Researcher: This site on the BAZ1A bromodomain mixes an exposed tryptophan with acidic and basic side chains, so a binder has to cover a greasy ring while accommodating both kinds of charge.

The target is: GGVHELSAFEQLVVELVRHDDSWPFLKLVSKIQVPDYYDIIKKPIALNIIREKVNKCEYKLASEFIDDIELMFSNCFEYNPRNTSEAKAGTRLQAFFHIQAQKL

The starting antibody Fv is: VH: QVQLQESGPGLVKPSQTLSLTCTVSGYSISSGYYWHWIRQHPGKGLEWIGSIHRSGDTDYNPSLKSLVTISADTSKNQFSLKLSSVTAADTAVYYCARQGKYTWGSLYYMDVWGQGTTVTVSS VL: DIQMTQSPSSVSASVGDRVTITCKASQSIRSYVAWYQQKPGKAPEPLIYDASSLESGVPSRFSGSGSGTDFTLTISSLQPEDFATYYCQQSYSEPYTFGQGTKLEIK

Co-folded model of the target and the binder:
């Protein structure tokens, strides 16, 4: 059978969550731990929120889903210097995402 | 249970290359995340030398510049350290360590260490 | 490079005492701090990760706290096996760096 679009989005999010480099992206950044984060990042997003949006069928187009994933990485690179653990994880997870997104 | 064991010569002459190997048992290095080399001078604190990611990507302490090479041999379940052009300042106990399983907010701590091997750089 | 400064350099205490060791980072490192215990002739062993989370098998008398730049390791009731050197380590950015250590001795 063919691939269902909702199933494809869900499967990709599951693959991202299971990846070793997902740890900075699982949940929204804590304001207590990082007080200035929300002063800098205008559109915060994380994998748990993206997964919830998939479950609620909030993505009408694959491009909207891809845009949220790319926003997640862009926020990471905007806030975190290149030599930080988060930025290094983001680089690897984004590369993995680009490979998996070819299957959409 | 996972065990790490450092091996290599305990005495190295100045200007030579220090070569150490970490043998991992009870766990596949290809299943890990990062594998680290750390050293400790007598009476001093710990110094991170560098790491190798399971993808083969390496990261090195800038203080060691281009003198360090870390590599892995998955068929032997080993990873190695080479430090070129050694001086007396490189005399230390050398440890290999595993960076543990991913958990939220704790990814960069070394959960399993080798016993350490003493390396002396002397004429 | 992020410097990690521990205080005190050494502490002399009796069994049953409450001991507090601090670690200050030269810039904010969020909660990316681990604490290690090292006994003479042995490798460091993890105690605390993510500033406050106990490693599996570590007694509950150990606790960690802090975020940003100021971090604390506390031993609530010192036991004979706790005499060791303690190190903090930041994992926020490369190079990963350790505090200079705090030696805990029996009085």
């Amino acid at each position: 059978g063919g691939v269902h679009e909702l199933s494809a989005f869900e499967q990709l999010v599951v693959e991202l969550v299971r990846h070793d480099d997902s740890w900075p992206f699982l949940k929204l950044v804590s304001k207590i731990q990082v007080p200035d984060y929300y002063d800098i990042i205008k559109k915060p997003i994380a994998l748990n929120i993206i997964r919830e949006k998939v479950n609620k069928c909030e993505y009408k187009l694959a491009s909207e889903f891809i845009d949220d994933i790319e926003l997640m990485f862009s926020n990471c690179f905007e806030y975190n210097p290149r030599n930080t653990s988060e930025a290094k994880a983001g680089t690897r997870l984004q590369a993995f995402f680009h490979i998996q997104a070819q299957k959409l | 249970q996972v065990q790490l064991q450092e091996s290599g010569p305990g005495l190295v002459k100045p200007s030579q290359t220090l070569s150490l190997t970490c043998t991992v048992s009870g766990y596949s290095i290809s299943s890990g995340y990062y594998w680290h080399w750390i050293r400790q001078h007598p009476g001093k604190g710990l110094e991170w030398i560098g790491s190798i990611h399971r993808s083969g990507d390496t990261d090195y302490n800038p203080s060691l510049k281009s003198l360090v090479t870390i590599s892995a041999d998955t068929s032997k379940n080993q990873f190695s350290l080479k430090l070129s052009s050694v001086t007396a300042a490189d005399t230390a106990v050398y440890y290999c360590a595993r960076q543990g399983k991913y958990t939220w907010g704790s990814l960069y701590y070394m959960d399993v260490w080798g016993q350490g091997t003493t390396v002396t750089v002397s004429s | 490079d992020i410097q990690m400064t521990q205080s005190p350099s050494s502490v002399s205490a009796s069994v049953g005492d409450r001991v507090t060791i601090t670690c200050k980072a030269s810039q904010s490192i969020r909660s990316y701090v681990a604490w290690y215990q090292q006994k003479p002739g042995k490798a460091p062993e993890p105690l605390i990760y993510d500033a406050s989370s106990l490693e599996s098998g570590v007694p509950s008398r150990f606790s960690g706290s802090g975020s940003g730049t100021d971090f604390t390791l506390t031993i609530s009731s010192l036991q004979p096996e706790d005499f060791a050197t303690y190190y903090c380590q930041q994992s926020y950015s490369e190079p990963y760096t350790f505090g200079q250590g705090t030696k805990l001795e029996i009085k």

Modeller: Every structure and binding effect here is a computed estimate that only experiments could confirm. Numbering runs sequentially along each chain. Binder residues carry VH or VL, and all others belong to the target.

Researcher: The first trial is VL R30→Y, in CDR-L1. What happens?

Modeller: It brings a large predicted loss, so the starting design remains the baseline. The arginine lies against V34 and forms a salt bridge with E86, whereas the tyrosine variant cannot be placed reliably on the target. Losing the positive charge beside E86 is a plausible cause.

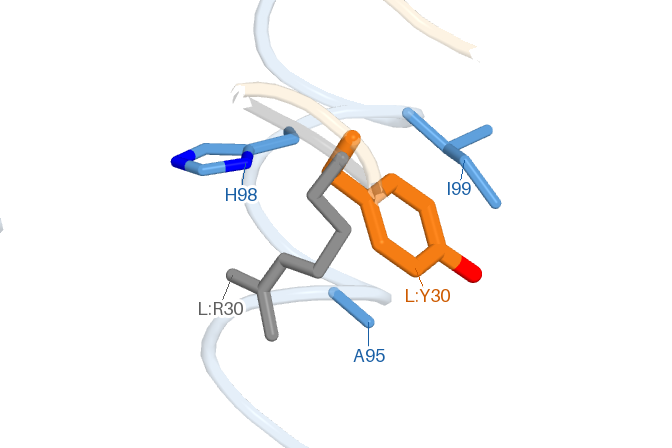
VL R30→Y, with the old binder overlaid on the new pose, shows the old side chain in gray, the new in orange and target A95, H98 and I99 in blue. The close-ups each come from a single predicted structure, whose polar contacts are dashed; the text goes by what most predictions agree on, which may be fewer bonds.

Researcher: What about VH G105→S in CDR-H3 with VL S91→W in CDR-L3?

Modeller: The pair is predicted to bind more tightly and becomes the baseline. VL W91 keeps the backbone hydrogen bond to S85 and adds packing against W23 and S85, while VH 105 has no lasting contact either way. Elsewhere, VH S55 gains a hydrogen bond to R92 and VL Y96 one to K88, as VH Y33 loses its bond to W23. Covering W23 with another ring may help, but neither mutation is tested alone.

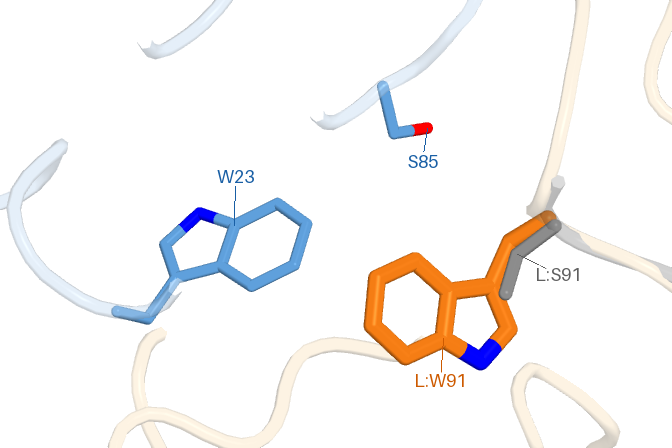
VL S91→W is shown with target W23 and S85.

Researcher: And VH R54→H in CDR-H2, VH S106→H in CDR-H3 and VL E94→T in CDR-L3?

Modeller: They come out about level by the score, and the baseline stays. VH 54 loses its salt bridge to D20 and VL 94 its bridge to K88, although the backbone bonds to N83 survive. VH H106 touches W23 as the serine does. New hydrogen bonds from VH Y33 to W23 and R92 may offset the losses.

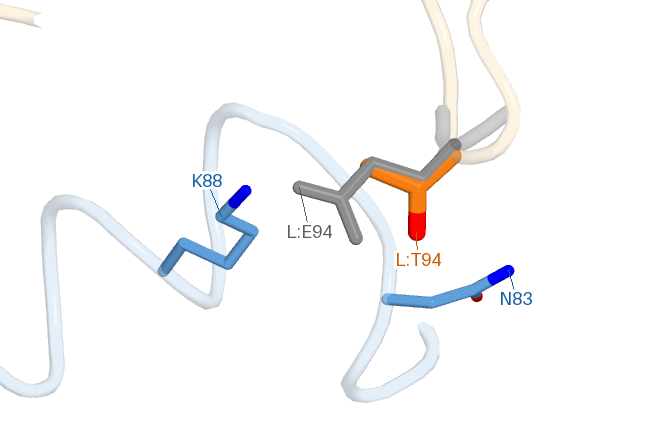
VL E94→T is shown with target N83 and K88.

Researcher: How does VH S106→M fare alone?

Modeller: It is computed to be unfavorable and is dropped. Methionine reaches D20 as well as W23, but VH S55 and VH D57 lose their polar links to R92, and VH Y108 loses its hydrogen bond to the D20 backbone. The added packing seems not to repay those losses.

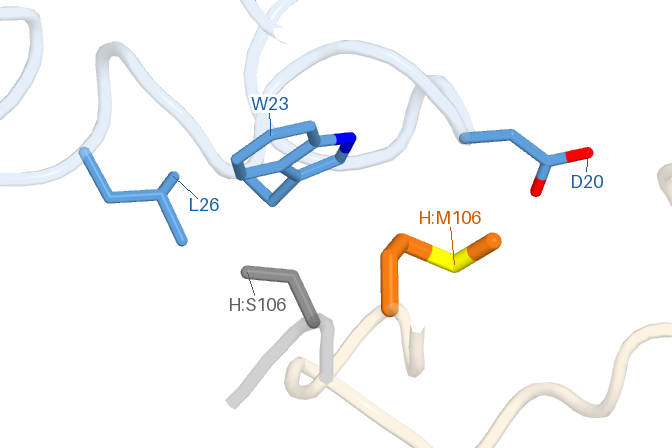
VH S106→M appears with target D20, W23 and L26.

Researcher: What comes of VH T103→W and VH Y108→F in CDR-H3, plus VL S93→A in CDR-L3?

Modeller: A predicted gain, and all three join the baseline. VH F108 still rests on W23, though without the hydroxyl it cannot bond to the D20 backbone. VL A93 fits against N83 and T84 like the serine, and VH 103 has no persistent contact before or after. VH D57 gains packing against R92, but the contacts do not clearly explain the result.

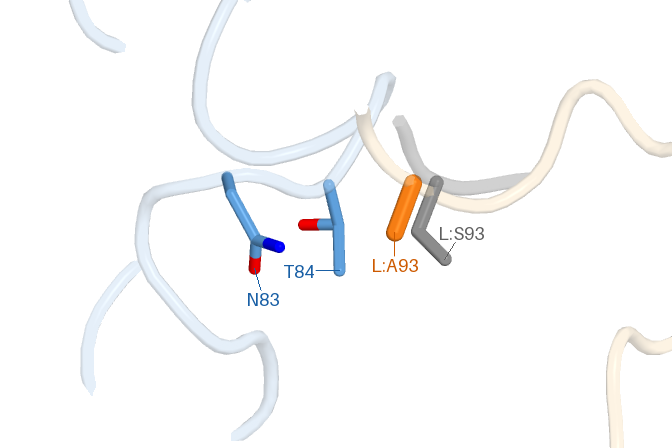
VL S93→A is drawn beside target N83 and T84.

Researcher: Next is VH K101→Y in CDR-H3, with VL E94→T.

Modeller: That design is slightly inferior by the score and is set aside. The tyrosine stays against D20 and adds a hydrogen bond to its backbone. The threonine touches K88 but has no charge to pair with it. This trial cannot separate their effects.

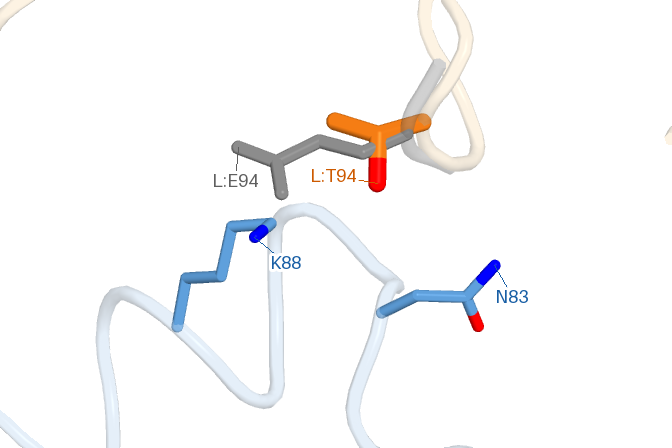
Target N83 and K88 are drawn with VL E94→T.

Researcher: And VL E94→T by itself?

Modeller: Predicted binding is essentially unchanged, so the baseline keeps glutamate. The K88 salt bridge goes, but the backbone bonds to N83 remain and VH D59 gains packing against K88. This suggests that the backbone matters more than the charge at VL 94.

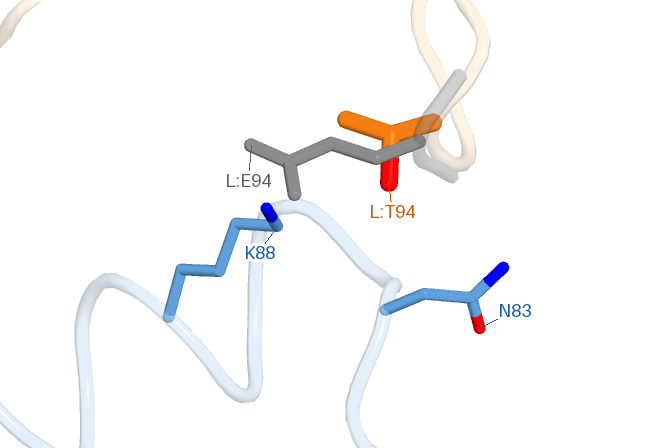
VL E94→T appears alongside target N83 and K88.

Researcher: What about VH Y33→K in CDR-H1, VH S55→D in CDR-H2 and VL A93→N?

Modeller: The trio is predicted to bind far more weakly and is discarded. In the baseline, VH Y33 lies over D20 and D21 and hydrogen bonds to D21, VH S55 bonds to R92, and VL A93 sits against N83 and T84. No dependable pose emerges for the variant, even though the new charges look complementary to the target's. No single mutation can be blamed.

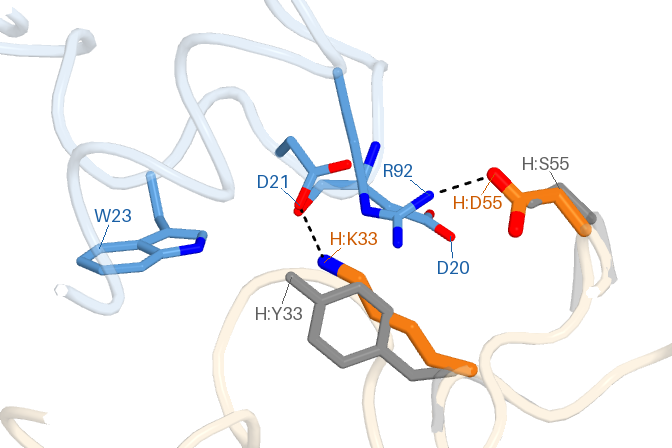
VH Y33→K and VH S55→D are shown with target D20, D21, W23 and R92.

Researcher: How does VH Y109→G, in CDR-H3, fare?

Modeller: It is superior by the score and becomes the baseline. Neither residue holds a contact with the target, but VH Y102 now settles against W23 and L26, and VH W103 reaches V17. Removing the ring may give the loop the room or flexibility to lay its other aromatics on this hydrophobic patch.

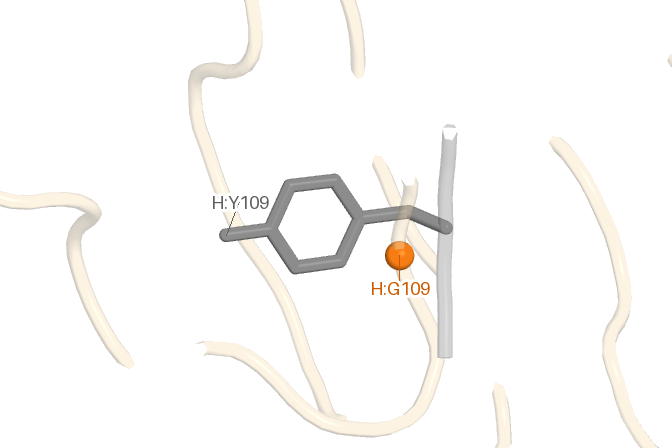
VH Y109→G is shown with no target residue near enough to draw.

Researcher: And VH Y102→V, together with VL S31→L in CDR-L1 and VL Y92→Q in CDR-L3?

Modeller: Together they are computed to be unfavorable, and none is kept. Valine gives up the contacts with W23 and L26. Leucine meets Q33 more fully than serine does, while glutamine trades packing on T84 for a hydrogen bond to E86, keeping the backbone bond to S85. The lost aromatic packing may outweigh the additions, though the mutations are not separated.

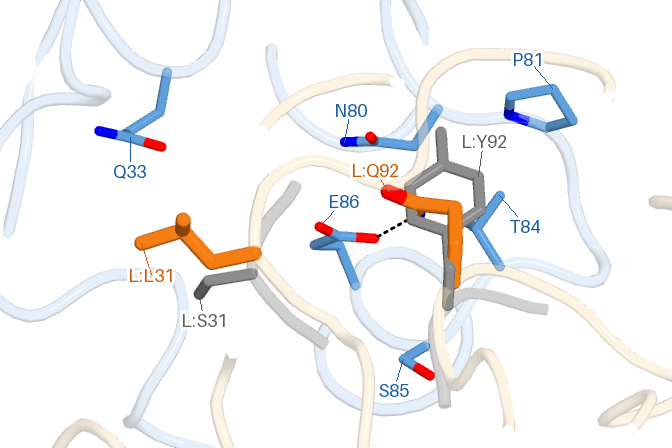
VL Y92→Q and VL S31→L appear with target residues including Q33, T84, S85 and E86.

Researcher: What does VH S105→T do alongside VL E94→T?

Modeller: It is probably a predicted loss, so the baseline stands. VH 105 still has no stable contact. VL T94 gives up K88 and adds a hydrogen bond to the N83 backbone, while VH S55 loses its bond to R92. These contacts offer no clear cause.

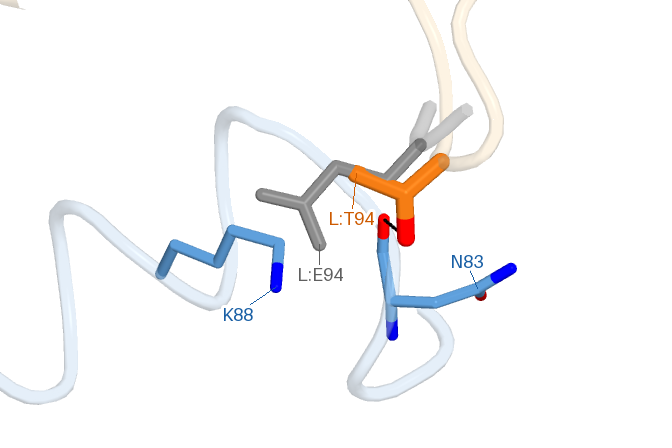
VL E94→T is pictured with target N83 and K88.

Researcher: And VH S106→F with VL E94→T?

Modeller: This pair is predicted to bind more weakly and is not carried forward. VH S106 has no steady contact in this baseline, and phenylalanine only grazes W23. VL T94 touches K88 without the salt bridge, and VH S55 and VH D57 lose their links to R92. As with methionine, hydrophobic bulk at VH 106 may fit poorly, although the more polar histidine appears in a combination that comes out level.

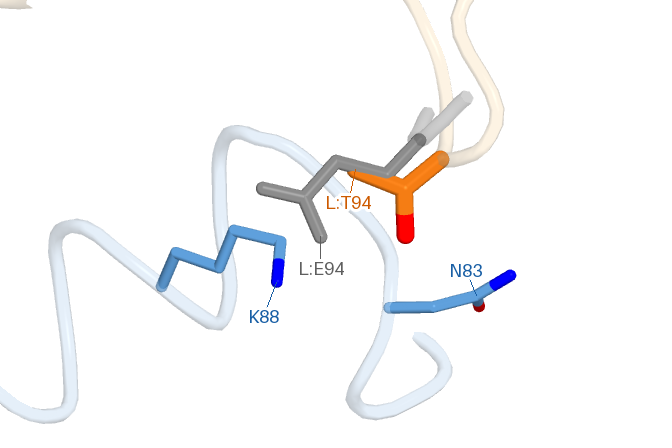
Target N83 and K88 accompany VL E94→T.

Researcher: What about VH K101→Y alone?

Modeller: It is inferior by the score, so lysine stays. In this baseline the lysine forms a salt bridge with D20, which tyrosine merely touches. VH W103 gains contacts with R18 and H19, but VH Y102 leaves W23 and L26, and VH L107 leaves W23. The lysine may help position the whole loop, which also fits the slight loss in the earlier trial containing this mutation.

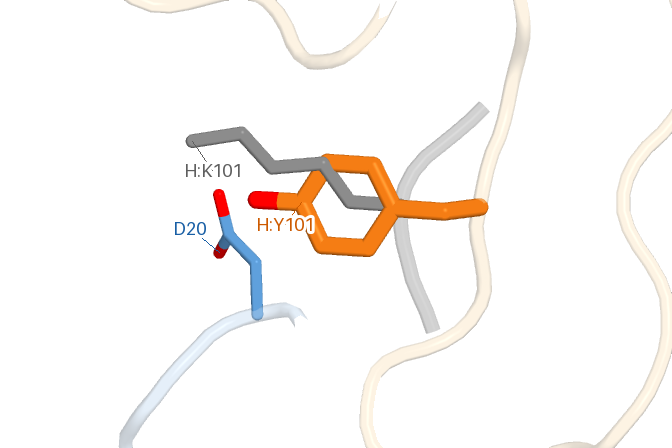
VH K101→Y is shown with target D20.

Researcher: And VL E94→T alone on the present baseline?

Modeller: Again there is no appreciable predicted change, and the baseline is retained. Threonine keeps the backbone bonds to N83 and adds a hydrogen bond to that residue's backbone, perhaps making up for the lost K88 salt bridge.

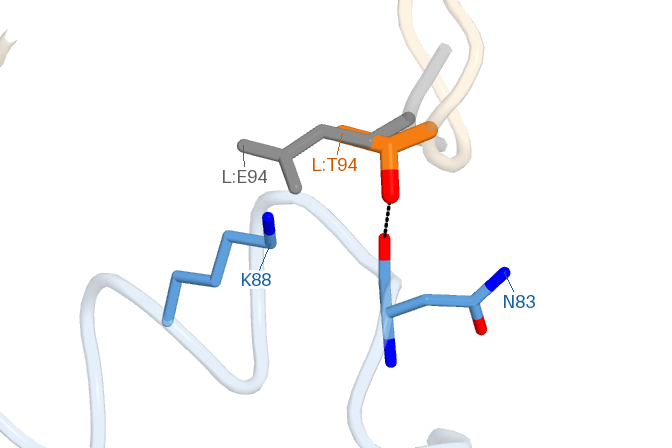
VL E94→T is drawn next to target N83 and K88.

Researcher: Which design is best overall?

Modeller: The one carrying VH T103→W, VH G105→S, VH Y108→F, VH Y109→G, VL S91→W and VL S93→A. It is far superior to the start by the score, and its interface is modelled with confidence.

Its sequence is: VH: QVQLQESGPGLVKPSQTLSLTCTVSGYSISSGYYWHWIRQHPGKGLEWIGSIHRSGDTDYNPSLKSLVTISADTSKNQFSLKLSSVTAADTAVYYCARQGKYWWSSLFGMDVWGQGTTVTVSS VL: DIQMTQSPSSVSASVGDRVTITCKASQSIRSYVAWYQQKPGKAPEPLIYDASSLESGVPSRFSGSGSGTDFTLTISSLQPEDFATYYCQQWYAEPYTFGQGTKLEIK

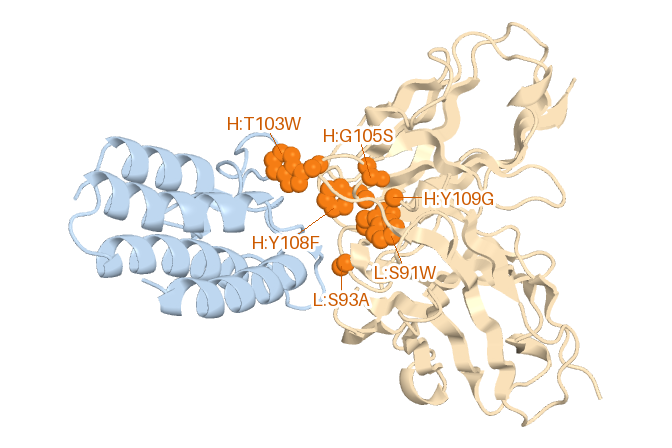
The final complex shows the target in pale blue, the binder in pale orange and the side chains that differ from the start as orange spheres.

Researcher: So what does this target want from a binder?

Modeller: The predictions favor aromatic and aliphatic cover for its hydrophobic patch. VH Y102, VH L107, VH F108 and VL Y32 surround W23, and VH W103 covers V17 and L26, with glycine at VH 109 apparently helping the loop settle.

Around that patch they favor matched charges and hydrogen bonds: VL R30 at E86, VH K101 and VH R54 at D20, VH Y33 at D21, VH D59 at K88, and VH D57 with its polar neighbors at R92. CDR-L3 holds N83 to S85 largely through its backbone, and VL 94 accepts glutamate or threonine.

They disfavor tyrosine at VL 30 or VH 101 and large hydrophobic residues at VH 106. Replacing the tyrosines at VH 33, VH 102 or VL 92 also looks risky, though that evidence comes only from combined mutations.